# Fitting a nanobody to the loops and strands of a DUF951 protein

The site on this DUF951 domain-containing protein from Bacillota posed a problem of mixed chemistry. Its loops offered proline, cysteine and exposed backbone, flanked by histidines that can either stack or form hydrogen bonds. Beside them lay nonpolar strand residues bordered by positive charge. In what follows, all structures and effects on binding were computed, and none was measured.

Target sequence: MLLKRKKNKSGGENSMADFIRYHTGDTVQLKKAHPCGSDEWEVMRTGVDFIIICKGCGHRVMVPRPKFEKSVKKILQRAEKES

Starting nanobody: QVQLQESGGGLVQAGGSLRLSCAASGITFSGNLLAWYRQTPGKQRERIAIISDYGNTKYVDSVKGRFTISRDDAKNTMYLQMNSLIPEDTAVYYCNLAYFSGLDYEDFWGRGTQVTVSS

Predicted structure:
Amino acid sequence: MLLKRKKNKSGGENSMADFIRYHTGDTVQLKKAHPCGSDEWEVMRTGVDFIIICKGCGHRVMVPRPKFEKSVKKILQRAEKES
Amino acid sequence: QVQLQESGGGLVQAGGSLRLSCAASGITFSGNLLAWYRQTPGKQRERIAIISDYGNTKYVDSVKGRFTISRDDAKNTMYLQMNSLIPEDTAVYYCNLAYFSGLDYEDFWGRGTQVTVSS
């Protein structure tokens, strides 16, 4: 399927229920804090299942894409080399 | 029926060592986050050490360098090696398991074991 190639439309993607693409190296904030107290996670693998790592303690989780996407509060930092 | 059982607590002189163990039944440690907490009367329970399912560890400053958390998932057991004990380490020590189902988790707690460090 073709992906949008344009630079993020400024502000638009942050406020909409549009499709969001995640990349390896992205840092996301989840809606619930991890037991270690951190809510910041790094995306290690994308696809039908995501692998994410808690930045607070290094706990690694494999999560189905729909569950991951539902759990994200916002993207804190994009992986620079994929942009 | 999930049970976490701490052992290895007791009375020890300052400068001494103890090794705490926590064994689980009815639930697996493998793939999940483990921690040791401690509590003194009148204070909130404090997490002092945490170990991820990949072996990454974190400690509060007051125990760093003296305490070592470890896990043996094949035995479904977690350990806390406590060295260079001081009277301020006197507390009830609790085993904690954060059991994950994806991103959701449930806390399980042991009943606690008393550690008393005499001067």

Residues are numbered sequentially along each chain, without an antibody scheme. The starting nanobody, which served as the first lead, surrounded target Pro35 with Leu33 of CDR1, framework Arg47 and several CDR3 residues. CDR2 ran along target Gly56 to Arg60, while CDR3 also reached target Leu30, Lys32, Val63 and Lys67.

## CDR2 and the target's histidines

The first step changed binder lysine 58 to threonine. The lysine had hydrogen-bonded to the backbone of target Gly56 and rested against that residue and Cys57. Predicted affinity was essentially unchanged, so the starting design remained the current lead. Thr58 only grazed Gly56, suggesting that the lysine's contacts contributed little net stability.

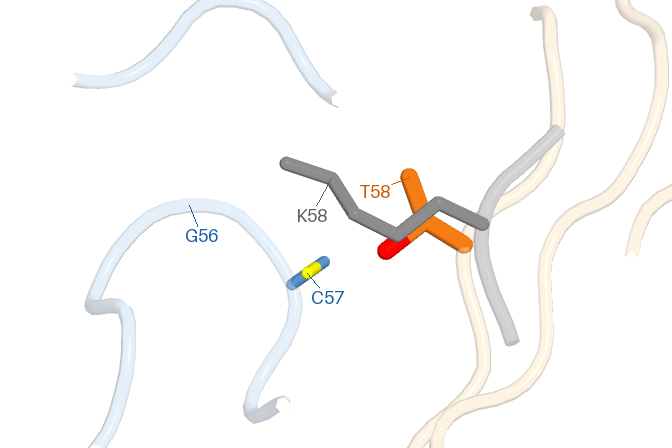
Lysine 58 to threonine beside target Gly56 and Cys57, with the old side chain gray, the new one orange and target residues blue. Here and below, any dashes link polar atoms that lie close in one sampled model; the text follows the consensus of the predictions, so the two can differ.

Next came serine 52 to leucine, tyrosine 54 to arginine and tyrosine 105 to asparagine, at binder positions touching target His59, Arg60 and Pro35, respectively. The combination was computed to be unfavorable and was dropped. No reliable pose emerged, so crowding by leucine or repulsion from target Arg60 remained conjecture.

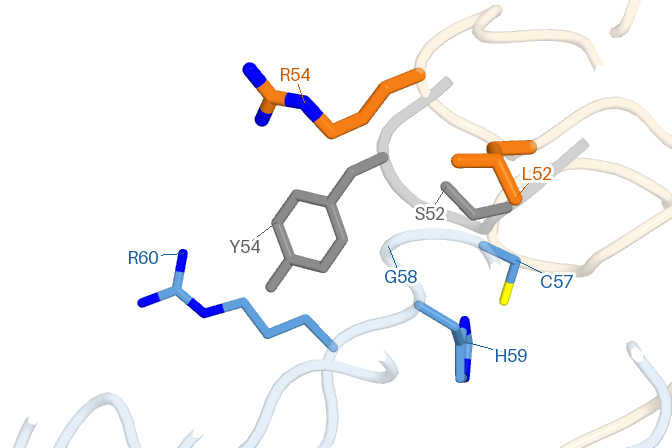
Serine 52 to leucine and tyrosine 54 to arginine, near target Cys57 through Arg60.

Asparagine 56 to serine was paired with phenylalanine 100 to leucine. The asparagine had brushed target Cys57 and Gly58, and the phenylalanine had lain against target His34, Pro35 and His59. Expected to enhance affinity, this pair became the current lead. Leu100 kept the same partners, Ser56 grazed Cys57, and binder Lys58 lost its packing on Cys57. These contacts did not explain the gain, and neither substitution could be credited alone.

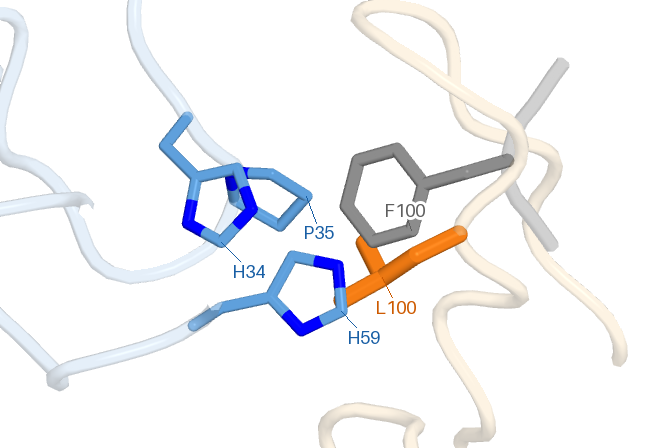
Phenylalanine 100 to leucine among target His34, Pro35 and His59.

The following step combined glycine 31 to aspartate, aspartate 53 to serine and leucine 100 to methionine. All bordered target His59: Gly31 lightly, Asp53 through packing and a hydrogen bond, and Leu100 while also covering target His34 and Pro35. By the model, the variant was less likely to bind. Its placement was uncertain, though disturbed polar contacts around His59 were a plausible cause.

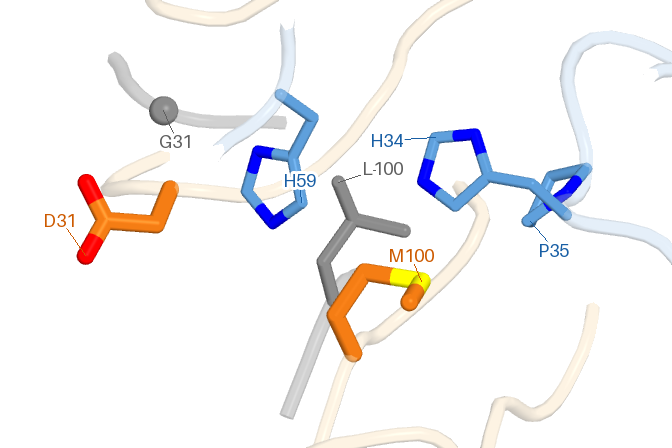
Leucine 100 to methionine and glycine 31 to aspartate, with target His34, Pro35 and His59.

Serine 52 to tryptophan, leucine 100 to asparagine and tyrosine 105 to glutamine followed. In the current lead, Ser52 sat against target Cys57, while Leu100 and Tyr105 shared target Pro35. The substitutions were predicted to destabilize the complex greatly, leaving no dependable pose. Polar amides may have covered the proline's hydrocarbon ring poorly, and tryptophan may not have fitted where serine had.

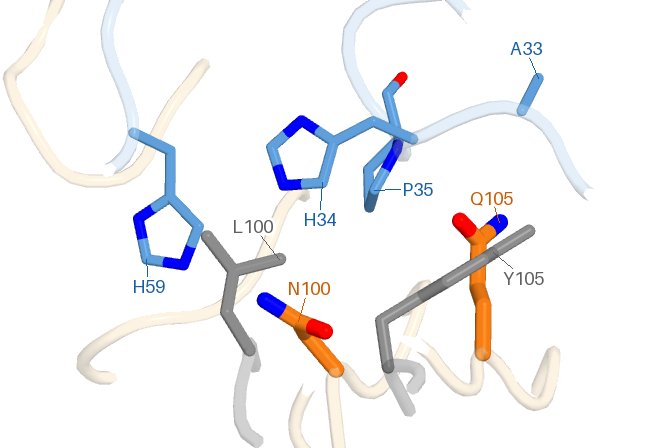
Leucine 100 to asparagine and tyrosine 105 to glutamine, near target His34, Pro35 and His59.

## CDR3 and the nonpolar surfaces

Isoleucine 50 to valine came with glycine 102 to phenylalanine. The isoleucine had leaned on target Cys36, and the glycine had just reached target Val61. A large loss of affinity was expected. The nanobody could not be placed with confidence, but valine offered less reach, and phenylalanine may have crowded the strand or restricted the bend of CDR3.

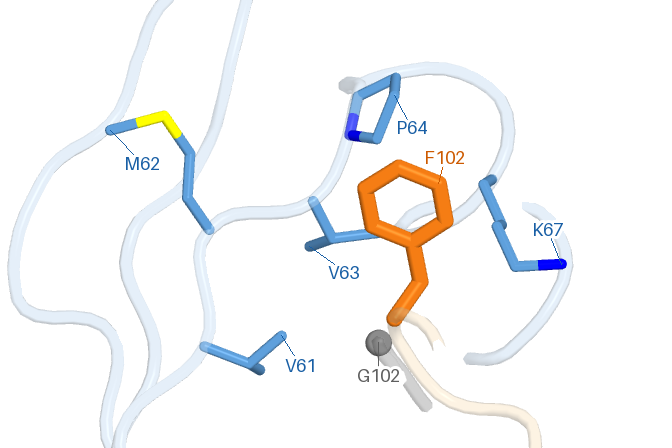
Glycine 102 to phenylalanine beside target Val61, Met62 and Val63.

Another step made glycine 31 to glutamate, serine 52 to asparagine and leucine 103 to phenylalanine. Gly31 had skimmed target His59, Ser52 had met target Cys57, and Leu103 had nestled among target Leu30, Trp41 and Val63. This set was computed to be strongly unfavorable, with no trustworthy contacts to inspect. Every side chain had grown, making crowding a reasonable guess.

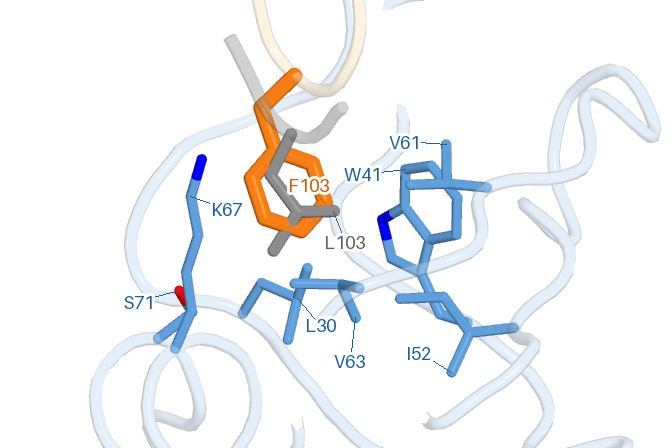
Leucine 103 to phenylalanine among target Leu30, Trp41, Val61 and Val63.

Leucine 33 to phenylalanine was then tried with leucine 100 to isoleucine and glycine 102 to isoleucine. Leu33 had covered target His34, Pro35 and Cys36, Leu100 the proline and histidines, and Gly102 the edge of target Val61. Binding became far less likely, by the model, and the pose was unresolved. All the replacements were nonpolar, which suggested that shape mattered as well as hydrophobicity.

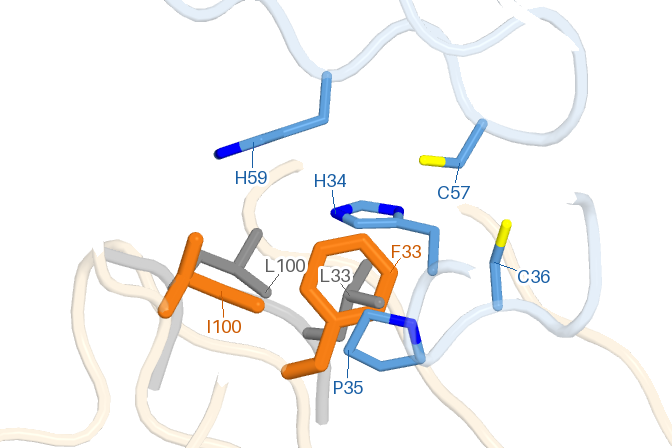
Leucine 33 to phenylalanine and leucine 100 to isoleucine, with target His34, Pro35, Cys36 and His59.

Serine 52 to glycine, tyrosine 54 to lysine and leucine 100 to lysine came together. Ser52 had touched target Cys57, Tyr54 had loosely bordered target Gly58 through Arg60, and Leu100 had covered the proline and histidines. The set was expected to reduce affinity sharply. Without a credible pose, burial of a charge at position 100 was only one possible explanation.

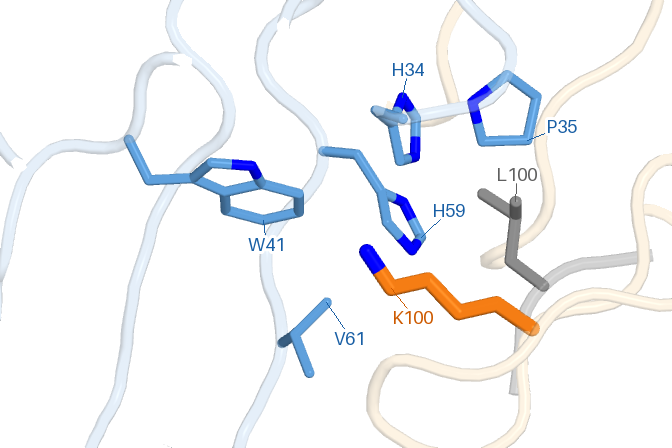
Leucine 100 to lysine near target His34, Pro35, Trp41 and His59.

## The rim along target Gly56 to Arg60

Binder tyrosine 54 to valine was tested alone, replacing a ring in only glancing contact with target Gly58, His59 and Arg60. It was predicted to stabilize the complex and entered the current lead. Val54 settled against target Gly58, and binder Ser56 now packed against target Cys57. A compact side chain probably let CDR2 sit closer to the backbone that glycine leaves exposed.

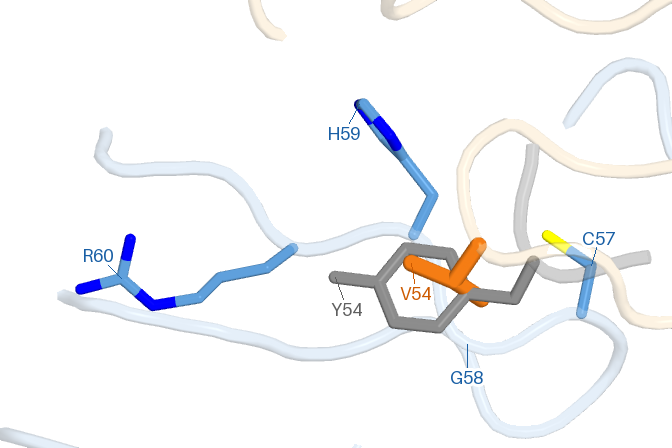
Tyrosine 54 to valine beside target Cys57 through Arg60.

Serine 56 to asparagine was next coupled with glutamate 106 to arginine. The serine had rested on target Cys57, whereas the glutamate had no lasting partner. The computed effect was neutral, and neither was kept. Asn56 added a hydrogen bond to the Cys57 backbone, perhaps merely replacing one to water, and Arg106 found no stable contact.

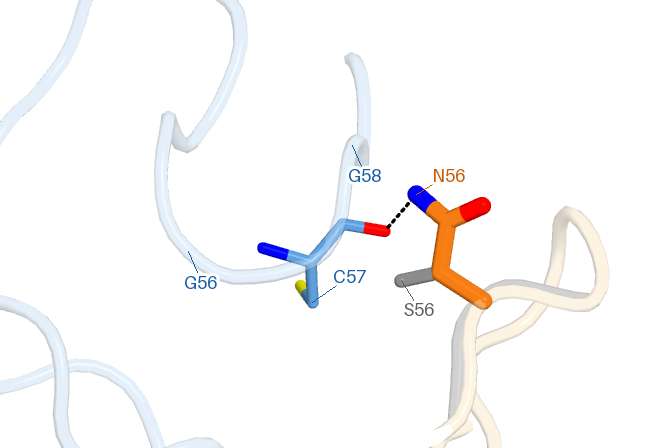
Serine 56 to asparagine with target Gly56, Cys57 and Gly58.

Isoleucine 50 to methionine, lysine 58 to glutamine and leucine 103 to isoleucine altered the binder's partners for target Cys36, Gly56 and the Leu30, Trp41 and Val63 patch, respectively. Together they were predicted to destabilize the complex. Met50 only brushed target Cys36 and Cys57, and Gln58 kept the backbone hydrogen bond without the packing. Ile103 touched target Leu30 and Lys67 but lost Trp41 and Val63. Looser packing was the likely cost, although binder Arg47 gained contact with Cys36.

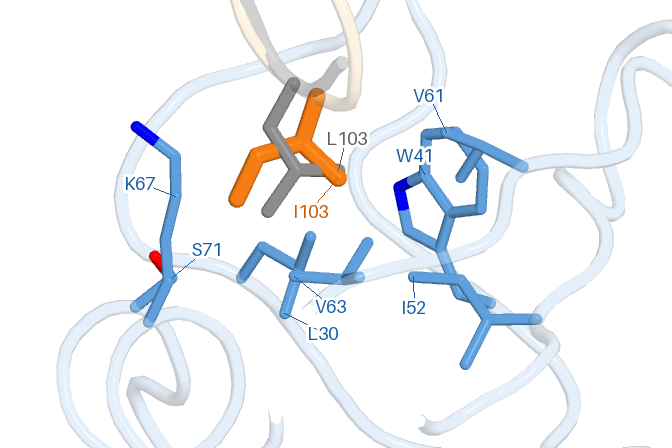
Leucine 103 to isoleucine among target Leu30, Trp41, Val63 and Lys67.

Serine 56 to asparagine and glutamate 106 to arginine returned, joined by tyrosine 99 to phenylalanine. Only the serine had held a steady contact, with target Cys57. The variant was about as likely to bind, by the model, and the current lead stood. Asn56 again bonded to the Cys57 backbone, while Phe99 and Arg106 remained unengaged.

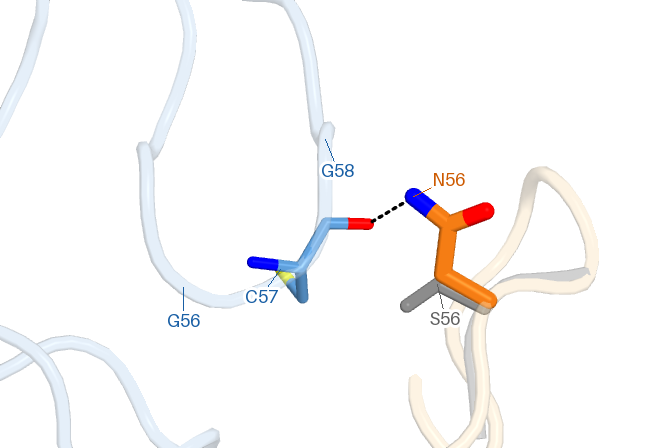
Serine 56 to asparagine alongside target Gly56 through Gly58.

## Around target His59, Pro35 and Lys67

Glycine 31 to arginine, glycine 102 to arginine and leucine 103 to asparagine formed the next step. The glycines had lightly touched target His59 and Val61, and the leucine had occupied the nonpolar patch. The result was computed to be highly unfavorable, with no well-defined pose. Bulky cations near a basic surface and an amide on hydrophobic residues could each have contributed.

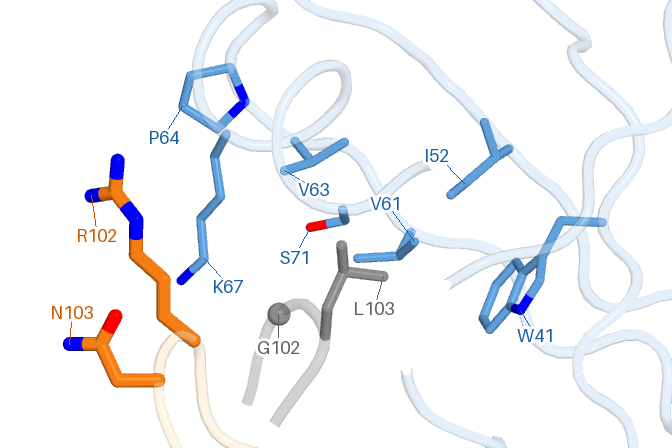
Leucine 103 to asparagine and glycine 102 to arginine, laid onto the earlier design's pose near target Trp41, Val61, Val63 and Lys67.

Aspartate 53 to tyrosine, valine 54 to glutamate and aspartate 104 to tyrosine followed. Asp53 had hydrogen-bonded to target His59, Val54 had met target Gly58, and Asp104 had formed a salt bridge with target Lys67. Affinity was expected to fall steeply. No arrangement was convincing, but tyrosine could not replace the salt bridge, and the larger CDR2 residues may have fitted poorly.

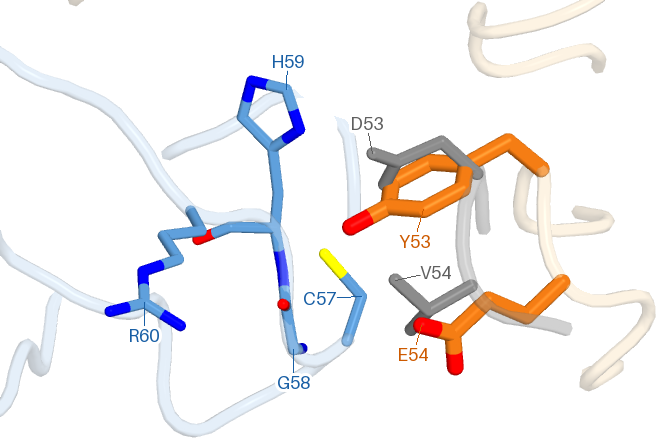
Aspartate 53 to tyrosine and valine 54 to glutamate, by target Cys57 through Arg60.

Serine 56 to asparagine was then made by itself, at the contact with target Cys57. Predicted stability hardly moved, and serine stayed. The backbone hydrogen bond appeared once more, supporting the inference that it brought no net benefit.

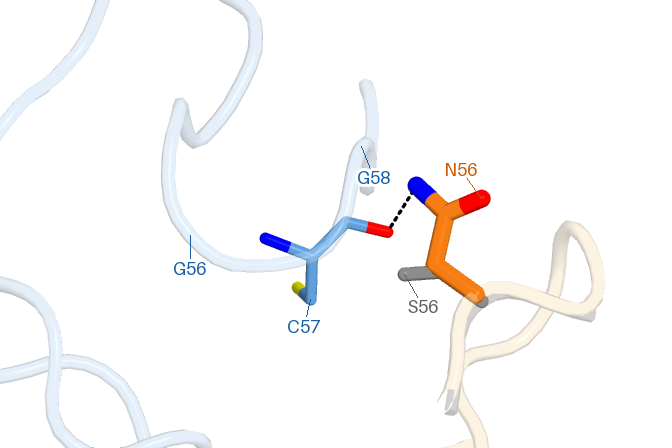
Serine 56 to asparagine facing target Gly56, Cys57 and Gly58.

Alanine 98 to lysine, tyrosine 99 to phenylalanine and leucine 100 to phenylalanine were combined. Ala98 had touched target Pro35, Leu100 by then lay on Pro35 and His59, and Tyr99 had no steady partner. The combination was computed to be favorable and became the current lead. Lys98 packed against Pro35, presumably through its hydrocarbon stem, Phe100 spanned target His34, Pro35 and His59, and Phe99 made no lasting contact.

Nearby, target His59 gained packing from binder Leu33 and a hydrogen bond from the Gly31 backbone, while losing its bond to Asp53. Binder Leu33 and Ile50 left target Cys36, with Ile50 shifting to Pro35. The gain may have reflected this reseating, which could not be assigned to any one substitution.

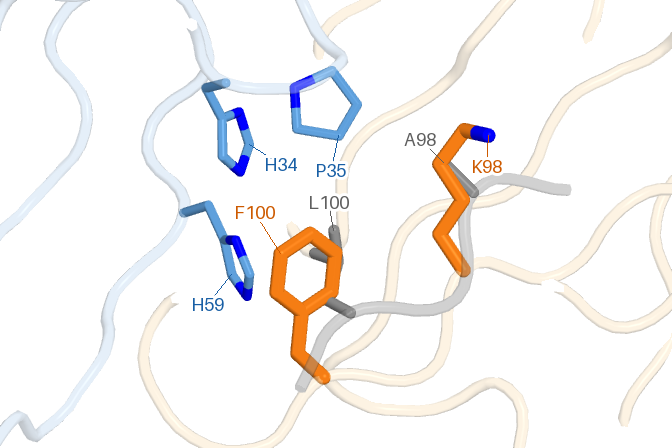
Leucine 100 to phenylalanine and alanine 98 to lysine, with target His34, Pro35 and His59.

Aspartate 53 to glutamine replaced a binder residue that still lay against target His59. This single substitution was predicted to destabilize the complex severely. Gln53 also touched His59, but the histidine lost its bond to the Gly31 backbone and its packing with Leu33. The short, charged aspartate probably supported an arrangement that the longer, neutral glutamine could not.

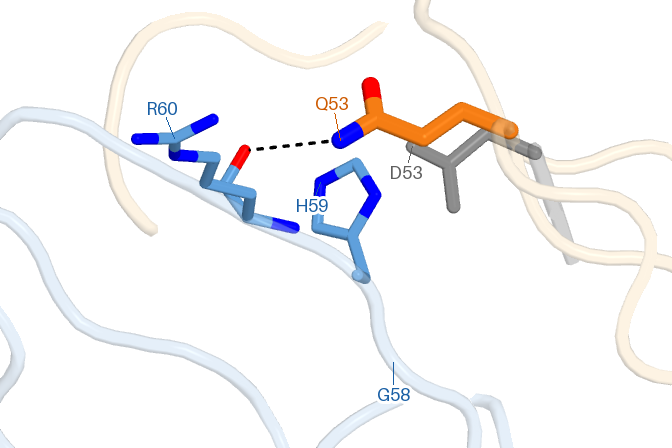
Aspartate 53 to glutamine beside target Gly58, His59 and Arg60.

## The interface as a whole

The best design carried tyrosine 54 to valine, asparagine 56 to serine, alanine 98 to lysine and tyrosine 99 to phenylalanine, with position 100 back at its original phenylalanine. By the model, it was far more likely to bind than the starting nanobody, and its interface was predicted with confidence.

Final nanobody: QVQLQESGGGLVQAGGSLRLSCAASGITFSGNLLAWYRQTPGKQRERIAIISDVGSTKYVDSVKGRFTISRDDAKNTMYLQMNSLIPEDTAVYYCNLKFFSGLDYEDFWGRGTQVTVSS

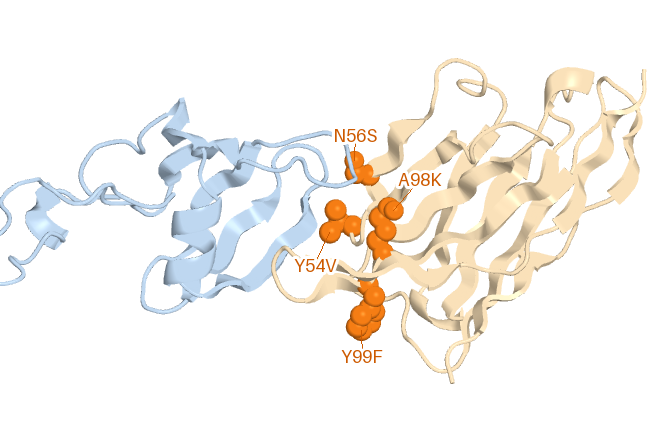
The whole final complex, with the target pale blue, the binder pale orange and side chains that differ from the start as orange spheres.

The predictions favored hydrocarbon cover for target Pro35, supplied by binder Leu33, Ile50, Lys98, Phe100 and Tyr105, with Arg47 bonding to the proline's backbone. Both leucine and phenylalanine served at position 100. They also favored keeping Leu103 on target Leu30, Trp41, Val61 and Val63, and Asp104 opposite target Lys67.

In CDR2, the predictions favored short side chains. The clearest evidence came from single substitutions: valine over tyrosine at position 54, against target Gly58, and aspartate over glutamine at position 53, beside target His59. Ser52 packed against target Cys57 and bonded to its backbone. Binder position 56 accepted serine or asparagine, and position 58 tolerated threonine in the starting design.

The predictions disfavored variants that enlarged binder Gly31 or Gly102, replaced Ser52 or Leu103, or put a polar side chain at position 100. Those substitutions were always made in combination, so they marked risks to avoid without establishing the cost of each.